# Mutations in a minibinder against a Blastococcus HNH endonuclease

The target was an HNH endonuclease from Blastococcus, possibly a single domain of it.

Target sequence: MPADVRQLVIDRDGHACRRCGAPLPGGRGGSVHHRIPRGMGGTSWAGIHSPALLVLLCGDGTTGCHGHLEANRSAALRLGWLLSRHLFGIDPSDIPLRWDDRPARVYLHHDGTVTHDRPASGSGQ

Starting binder: MSYTLKELAKIADEAMDEADELELPVNVVPKEMEDGTPRLVILIEISSGTIMREVSPENIKDFLKELKKELDNGNFDKYVEKNKDIL

Folding the sequences together gives this model.
Amino acid sequence: MPADVRQLVIDRDGHACRRCGAPLPGGRGGSVHHRIPRGMGGTSWAGIHSPALLVLLCGDGTTGCHGHLEANRSAALRLGWLLSRHLFGIDPSDIPLRWDDRPARVYLHHDGTVTHDRPASGSGQ
Amino acid sequence: MSYTLKELAKIADEAMDEADELELPVNVVPKEMEDGTPRLVILIEISSGTIMREVSPENIKDFLKELKKELDNGNFDKYVEKNKDIL
């Protein structure tokens, strides 16, 4: 993953785990999770530029919230932390992150912003 | 009646509020089709994967209630698969 993209995600997510809020100053103790499992275009991250697909989580692929989502892929898909490889042309920025224990919704935008509101439909022009 | 994407987004947000209250594994999304026509679609998570359906803005709330009924009855996946083309 390019270092500038990683830093953007860390800054966007407020140096904290997006899922549980655990402090991750400078991203330490966390990792940037990609919402689509394994790249569709091969082994390179070059085809994946969008902050809408990336989120800072505590732990790694086996620990913390990141490891929890990897171990619980069905629930992660239902709550938007993982996305299907086949989205039927739906933009990932239109699929919010959600939580089991509260009605919060968080949208990750292509421009690197985060809102509780659906992205503006005209921004794709 | 024709809808703009902005109008469908508002309807989708209200539908998502209800889906959250009903604890349904769905996402309701406005989508512009290839011909430029805005439509309302729903993504439904079942055990076999994700199912996408177009749904009329007038019927979305009734459809969410039907999905909740089938979830509570233990028939959710079967109901969604059976009705994948008729929503």
């Amino acid at each position: 993953m390019p270092a500038d993209v990683r830093q953007l995600v860390i800054d966007r997510d407020g140096h904290a785990c997006r899922r549980c809020g655990a402090p991750l100053p400078g991203g330490r103790g966390g990792s940037v999770h990609h919402r689509i499992p394994r790249g569709m275009g091969g082994t390179s991250w070059a085809g994946i530029h969008s902050p809408a697909l990336l989120v800072l989580l505590c732990g790694d692929g086996t620990t913390g919230c990141h490891g929890h989502l990897e171990a619980n892929r069905s629930a992660a898909l239902r709550l938007g932390w993982l996305l299907s490889r086949h989205l039927f042309g739906i933009d990932p920025s239109d699929i919010p992150l959600r939580w089991d224990d509260r009605p919060a919704r968080v949208y990750l935008h292509h421009d690197g912003t985060v809102t509780h509101d659906r992205p503006a439909s005209g921004s794709g022009q | 009646m024709s809808y703009t994407l902005k109008e469908l987004a508002k309807i989708a947000d209200e539908a998502m509020d209800e889906a959250d209250e009903l604890e349904l594994p769905v996402n309701v999304v406005p989508k512009e089709m290839e011909d430029g026509t805005p439509r309302l679609v729903i993504l439904i998570e079942i055990s076999s994967g994700t199912i996408m359906r177009e749904v009329s803005p007038e019927n979305i709330k009734d459809f969410l209630k039907e999905l909740k009924k089938e979830l509570d009855n233990g028939n959710f996946d079967k109901y969604v698969e059976k009705n994948k083309d008729i929503l």

All structures and binding effects described here are computed predictions that await experimental testing.

## M16N and N27Y

The binder's Met16, in helix 1, rested against target Arg98, while Asn27, in strand 1, grazed target Ile95, Pro96 and Arg98. Together, the mutations were predicted to impair binding greatly, so the starting design remained the running best. No reliable complex emerged. Losing methionine's long nonpolar side chain may have contributed.

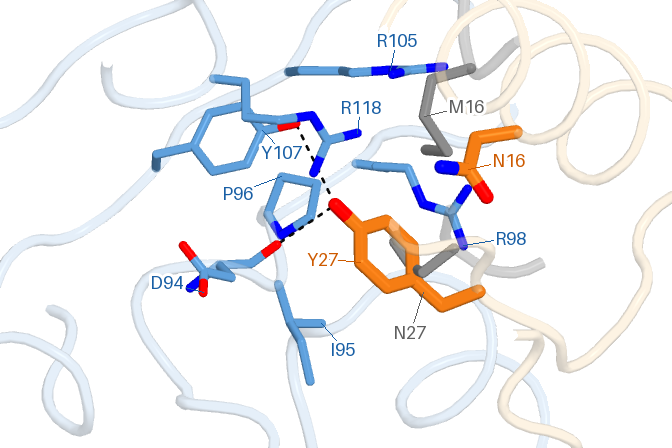
N27Y and M16N near target Pro96 and Arg98, with old side chains gray, new ones orange and target residues blue. In every panel, a dashed line is a polar contact in that particular model; only those that persist from model to model count as bonds in the text.

## A9I, E23N and V28R

Ala9 in helix 1 brushed target Arg118, and Val28 in strand 1 hydrogen-bonded to it through the backbone. Loop residue Glu23 had no persistent contact. The variant was predicted to bind far worse, with no dependable placement. Larger side chains may have crowded the target arginine, and Arg28 could also have repelled it.

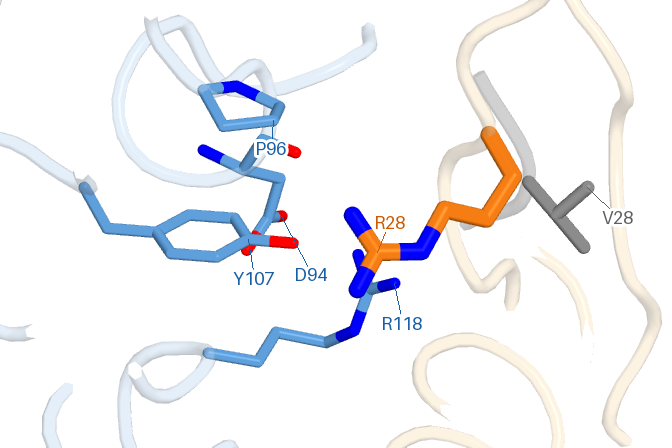
V28R overlaid on the earlier pose, near target Tyr107 and Arg118.

## L5D, K6Q and E45F

In helix 1, Leu5 grazed target Ser121 and Lys6 had no lasting contact; Glu45 in strand 2 leaned on target Leu77. The predicted effect was to impair binding. Phe45 met target Leu77 and Arg78, while Asp5 and Gln6 made no regular contact. These contacts did not explain the decline.

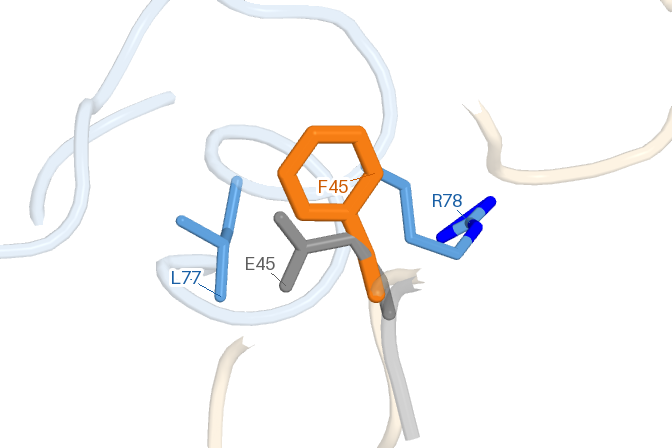
E45F beside target Leu77 and Arg78.

## A12F, L24M and N27L

Ala12 in helix 1 lightly touched target Arg118, loop residue Leu24 had no stable contact, and Asn27 skimmed target Ile95, Pro96 and Arg98. Predicted binding was much worse, and the binder's position became uncertain. Phenylalanine may have been too large for the alanine's place.

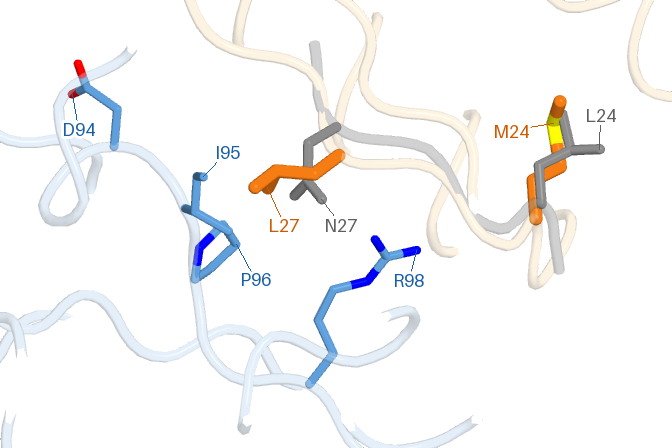
N27L and L24M overlaid on the earlier pose, near target Ile95, Pro96 and Arg98.

## A12W, D17Q and M52F

Ala12 bordered target Arg118, Asp17 in helix 1 formed a salt bridge with target Arg105, and Met52 in strand 3 lay against target Phe88. The set was predicted to impair binding severely, leaving no credible complex. Bulk at position 12 was again a suspect, possibly compounded by the lost charge pair.

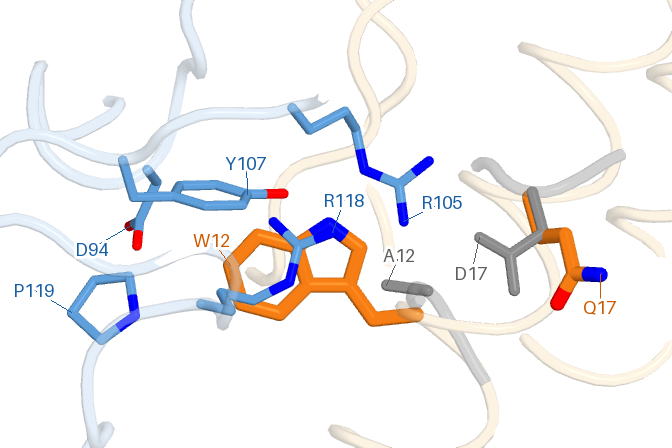
A12W and D17Q overlaid on the earlier pose, near target Arg105 and Arg118.

## D17N and V26I

Asp17 paired with target Arg105, and Val26 in strand 1 made a backbone hydrogen bond to target Arg98. Predicted binding was essentially unchanged, and the mutations were not kept. Asn17 hydrogen-bonded to the same arginine, suggesting that its charge was dispensable, and Ile26 preserved the backbone bond. The binder's Lys31 traded contact with target Ile90 for a hydrogen bond to the target's Phe88 backbone.

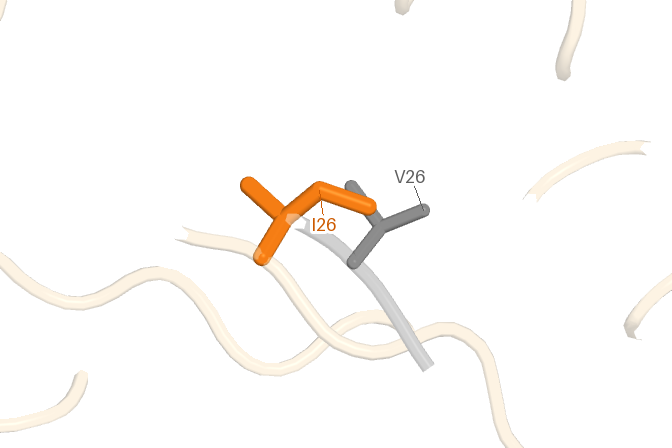
V26I, with no target residue near enough to be drawn.

## A12Y and V29R

Ala12 sat at the edge of target Arg118, while Val29 in strand 1 nestled against target Ile90 and Asp94. This variant was predicted to bind worse and could not be placed reliably. Arginine might have paired with the aspartate, but perhaps suited the isoleucine poorly; Tyr12 also added bulk.

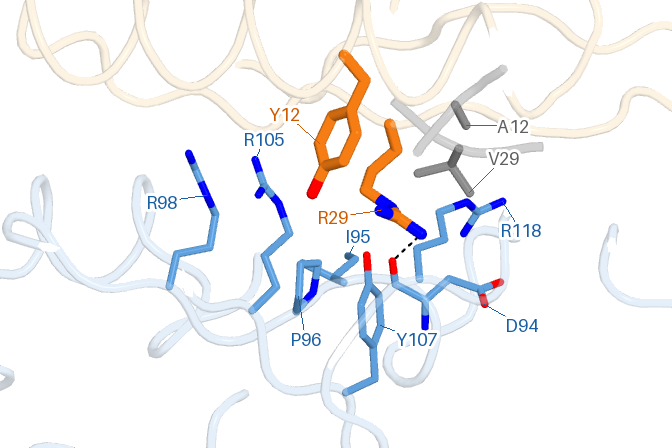
V29R and A12Y near target Asp94 and Arg118.

## A12Y, V26W and N27V

Ala12 grazed target Arg118, Val26 bonded through its backbone to target Arg98, and Asn27 brushed target Ile95, Pro96 and Arg98. The combination was predicted to impair binding markedly, and no clear arrangement was found. Large rings at positions 12 and 26 may have displaced helix 1 or strand 1.

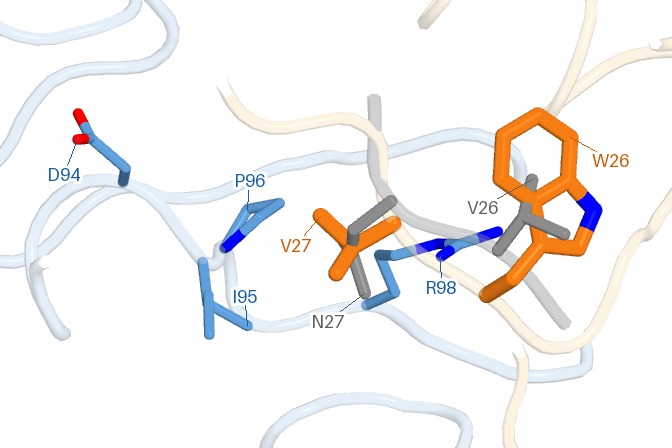
N27V and V26W overlaid on the earlier pose, near target Ile95, Pro96 and Arg98.

## D17Q, D20W and V41W

Asp17 and Asp20 in helix 1 formed salt bridges with target Arg105 and Arg98, respectively. Val41 in strand 2 just reached target Ile90. The variant was expected to bind worse, and its docking was uncertain. Removing both acids plausibly cost attraction to the arginines, although the tryptophans may also have fitted poorly.

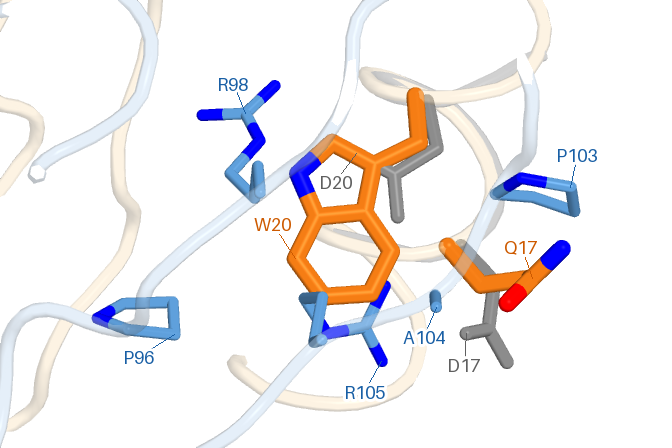
D20W and D17Q overlaid on the earlier pose, near target Arg98 and Arg105.

## L5V, L24W and N27S

Leu5 brushed target Ser121, Leu24 lacked a regular partner, and Asn27 lightly met target Ile95, Pro96 and Arg98. Binding was predicted to stay about the same, so the running best stood. Val5 lost its contact, Trp24 grazed target Arg78, and Ser27 skimmed target Arg78, Ile95 and Arg98. The binder's Asp13 gained contact with target Arg105 and a hydrogen bond to Tyr107, and Met16 reached target Pro96, without evident net benefit.

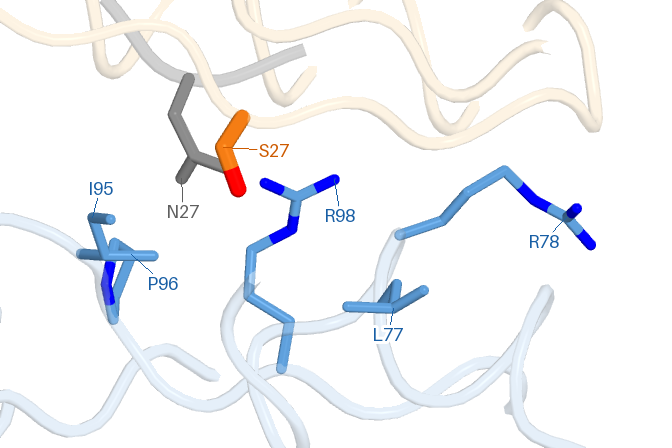
N27S near target Arg78, Ile95 and Arg98.

## A12L, P25S and V28I

Ala12 and loop residue Pro25 made glancing contact with target Arg118 and Arg78, respectively, and the Val28 backbone bonded to target Arg118. The prediction was for far worse binding, without a settled complex. Extra volume around the target's Arg118, or a looser binder loop without proline, could have been responsible.

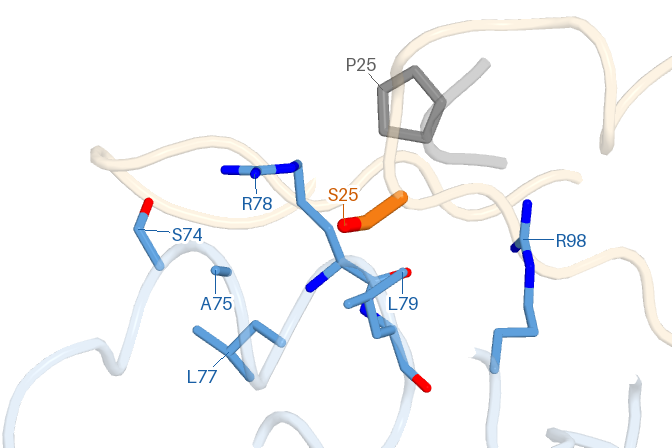
P25S overlaid on the earlier pose, near target Leu77 and Arg78.

## L5Q, P25K and K31P

Leu5 grazed target Ser121, Pro25 grazed target Arg78, and Lys31 in strand 1 rested on target Ile90. These mutations were predicted to impair binding heavily, and no trustworthy placement resulted. Proline lacks a backbone hydrogen-bond donor and may have distorted the strand, while Lys25 brought positive charge toward an arginine.

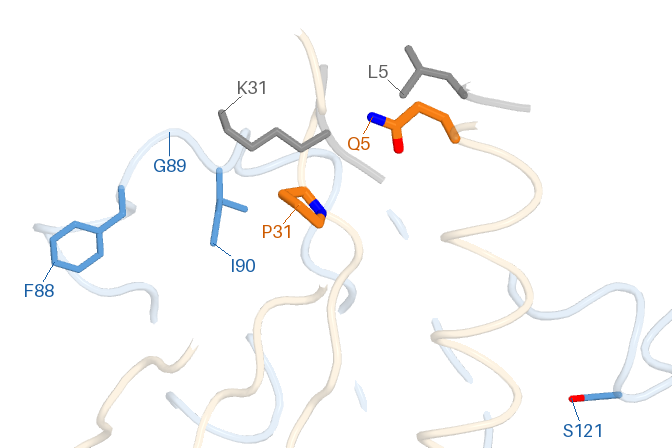
K31P and L5Q with target Phe88, Ile90 and Ser121.

## D17Y and T50D

Asp17 was salt-bridged to target Arg105, and Thr50 in strand 3 contacted target Phe88. The pair was predicted to bind much worse, with no well-defined complex. Tyrosine may have been too large to mimic aspartate as asparagine had, and a carboxylate probably suited the target's aromatic ring poorly.

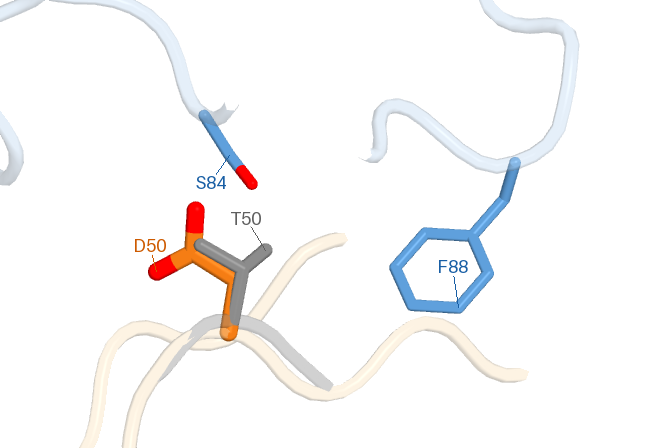
T50D overlaid on the earlier pose, near target Ser84 and Phe88.

## A12V, L24M and N27D

Ala12 skimmed target Arg118, Leu24 had no consistent contact, and Asn27 bordered target Ile95, Pro96 and Arg98. Binding was predicted to be strongly impaired, and the binder found no definite position. Even valine may have been too large at position 12, though its effect was not isolated.

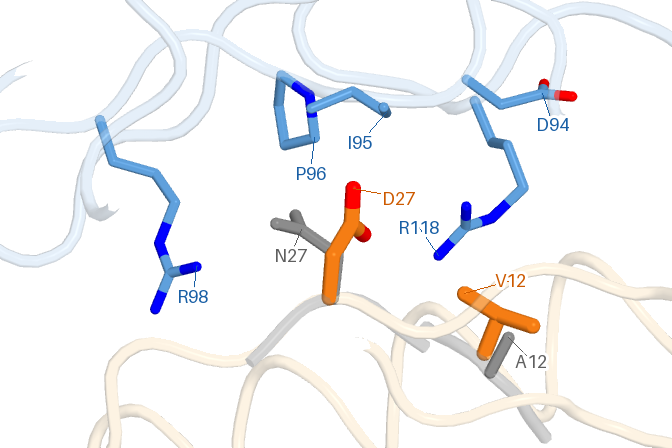
N27D and A12V overlaid on the earlier pose, near target Arg98 and Arg118.

## A12Y and N27E

Ala12 touched target Arg118 only lightly, as Asn27 did target Ile95, Pro96 and Arg98. The variant was predicted to bind far worse and gave no reliable complex. Any attraction between Glu27 and the target's Arg98 may have been outweighed by Tyr12's bulk or by charge beside nonpolar residues.

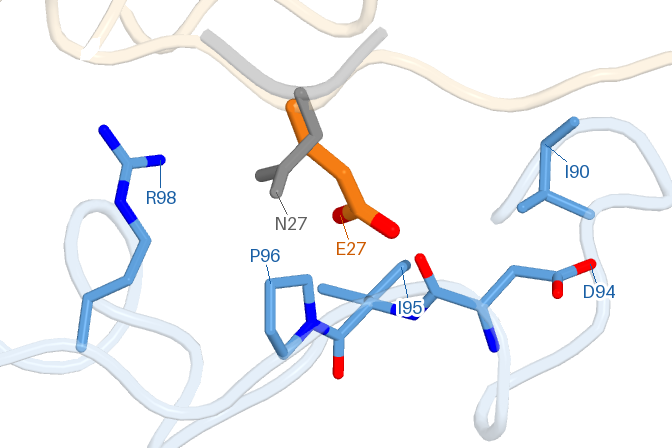
N27E overlaid on the earlier pose, near target Ile95, Pro96 and Arg98.

## N27Y and L71K

Asn27 made only marginal contact with target Ile95, Pro96 and Arg98, and Leu71 in helix 2 had no steady partner. The pair was predicted to improve binding and became the running best. Tyr27 lay against those same target residues and hydrogen-bonded to the target backbone at Leu77, Arg78 and Gly80. The binder's Asp20 also gained contact with target Pro103.

Tyrosine probably suited the site because its ring covered nonpolar surface while its hydroxyl reached backbone groups. Lys71 stayed clear of the target, but an indirect contribution could not be excluded. The result also pointed to M16N as the likelier liability in the first variant.

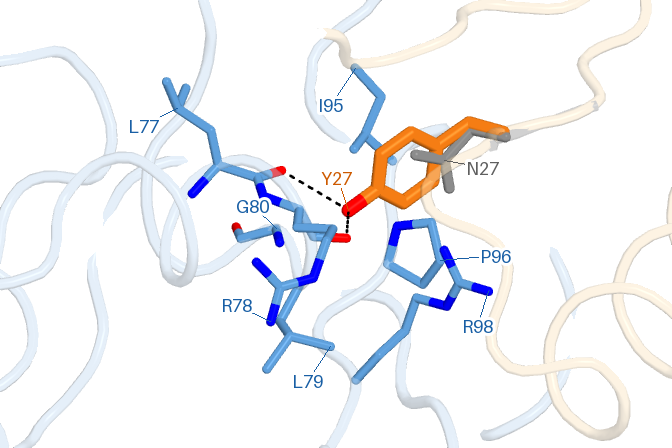
N27Y among target Leu77, Arg78, Gly80, Ile95, Pro96 and Arg98.

## E23I, D62E and K78E

In the running best, the binder's Glu23 grazed target Asp100, while its Asp62 (helix 2) and Lys78 (helix 3) made no lasting contact. The variant was predicted to bind better, and all three mutations were retained. Ile23 still only brushed that aspartate, the new glutamates remained off the interface, and the binder's Ala19 gained a backbone hydrogen bond to target Arg98. Relief of repulsion between acids, or added negative charge against an arginine-rich surface, may have helped, but no mutation was tested alone.

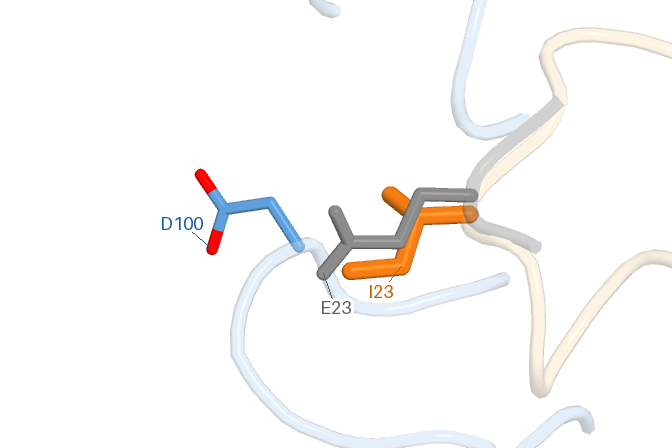
E23I beside target Asp100.

## The final design and what the target favors

The best design carried E23I, N27Y, D62E, L71K and K78E. It was predicted to bind far better than the start, with a confidently modelled interface.

Final binder: MSYTLKELAKIADEAMDEADELILPVYVVPKEMEDGTPRLVILIEISSGTIMREVSPENIKEFLKELKKEKDNGNFDEYVEKNKDIL

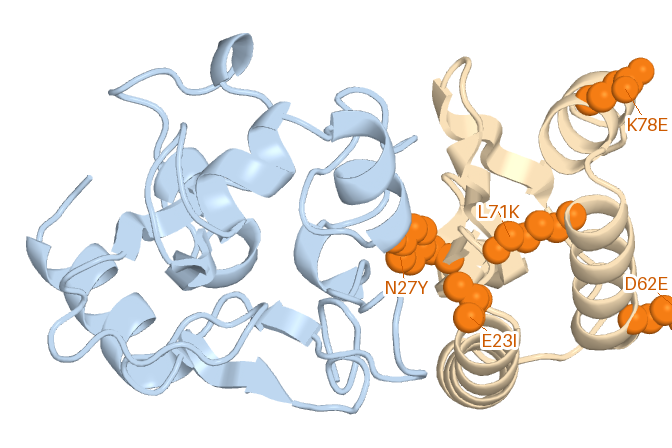
The final complex, with the target pale blue, the binder pale orange and side chains differing from the start as orange spheres.

The predictions favor a binder that engages the target's arginines. In helix 1, acidic Asp13 paired with target Arg118, Asp17 with Arg105, and Asp20 with Arg98 and Arg105, while Met16 supplied nonpolar contact. Asparagine appeared tolerable at position 17. The binder's backbone also bonded to target Arg98 at positions 19, 24 and 26, and to target Arg118 at position 28.

At binder position 27, the predictions favor tyrosine, lying against target Ile95, Pro96 and Arg98 and, in the final model, bonding to the target backbone at Arg78 and Gly80. They also favor keeping the binder's uncharged Val29, Leu43, Thr50 and Met52 over the target's Phe88 and Ile90 patch.

Anything larger than alanine at binder position 12 appears best avoided, as does replacing Pro25 or Val28, putting charge at positions 29 or 50, or placing proline at position 31. Each of these came with other mutations, so the individual cautions remain inferences.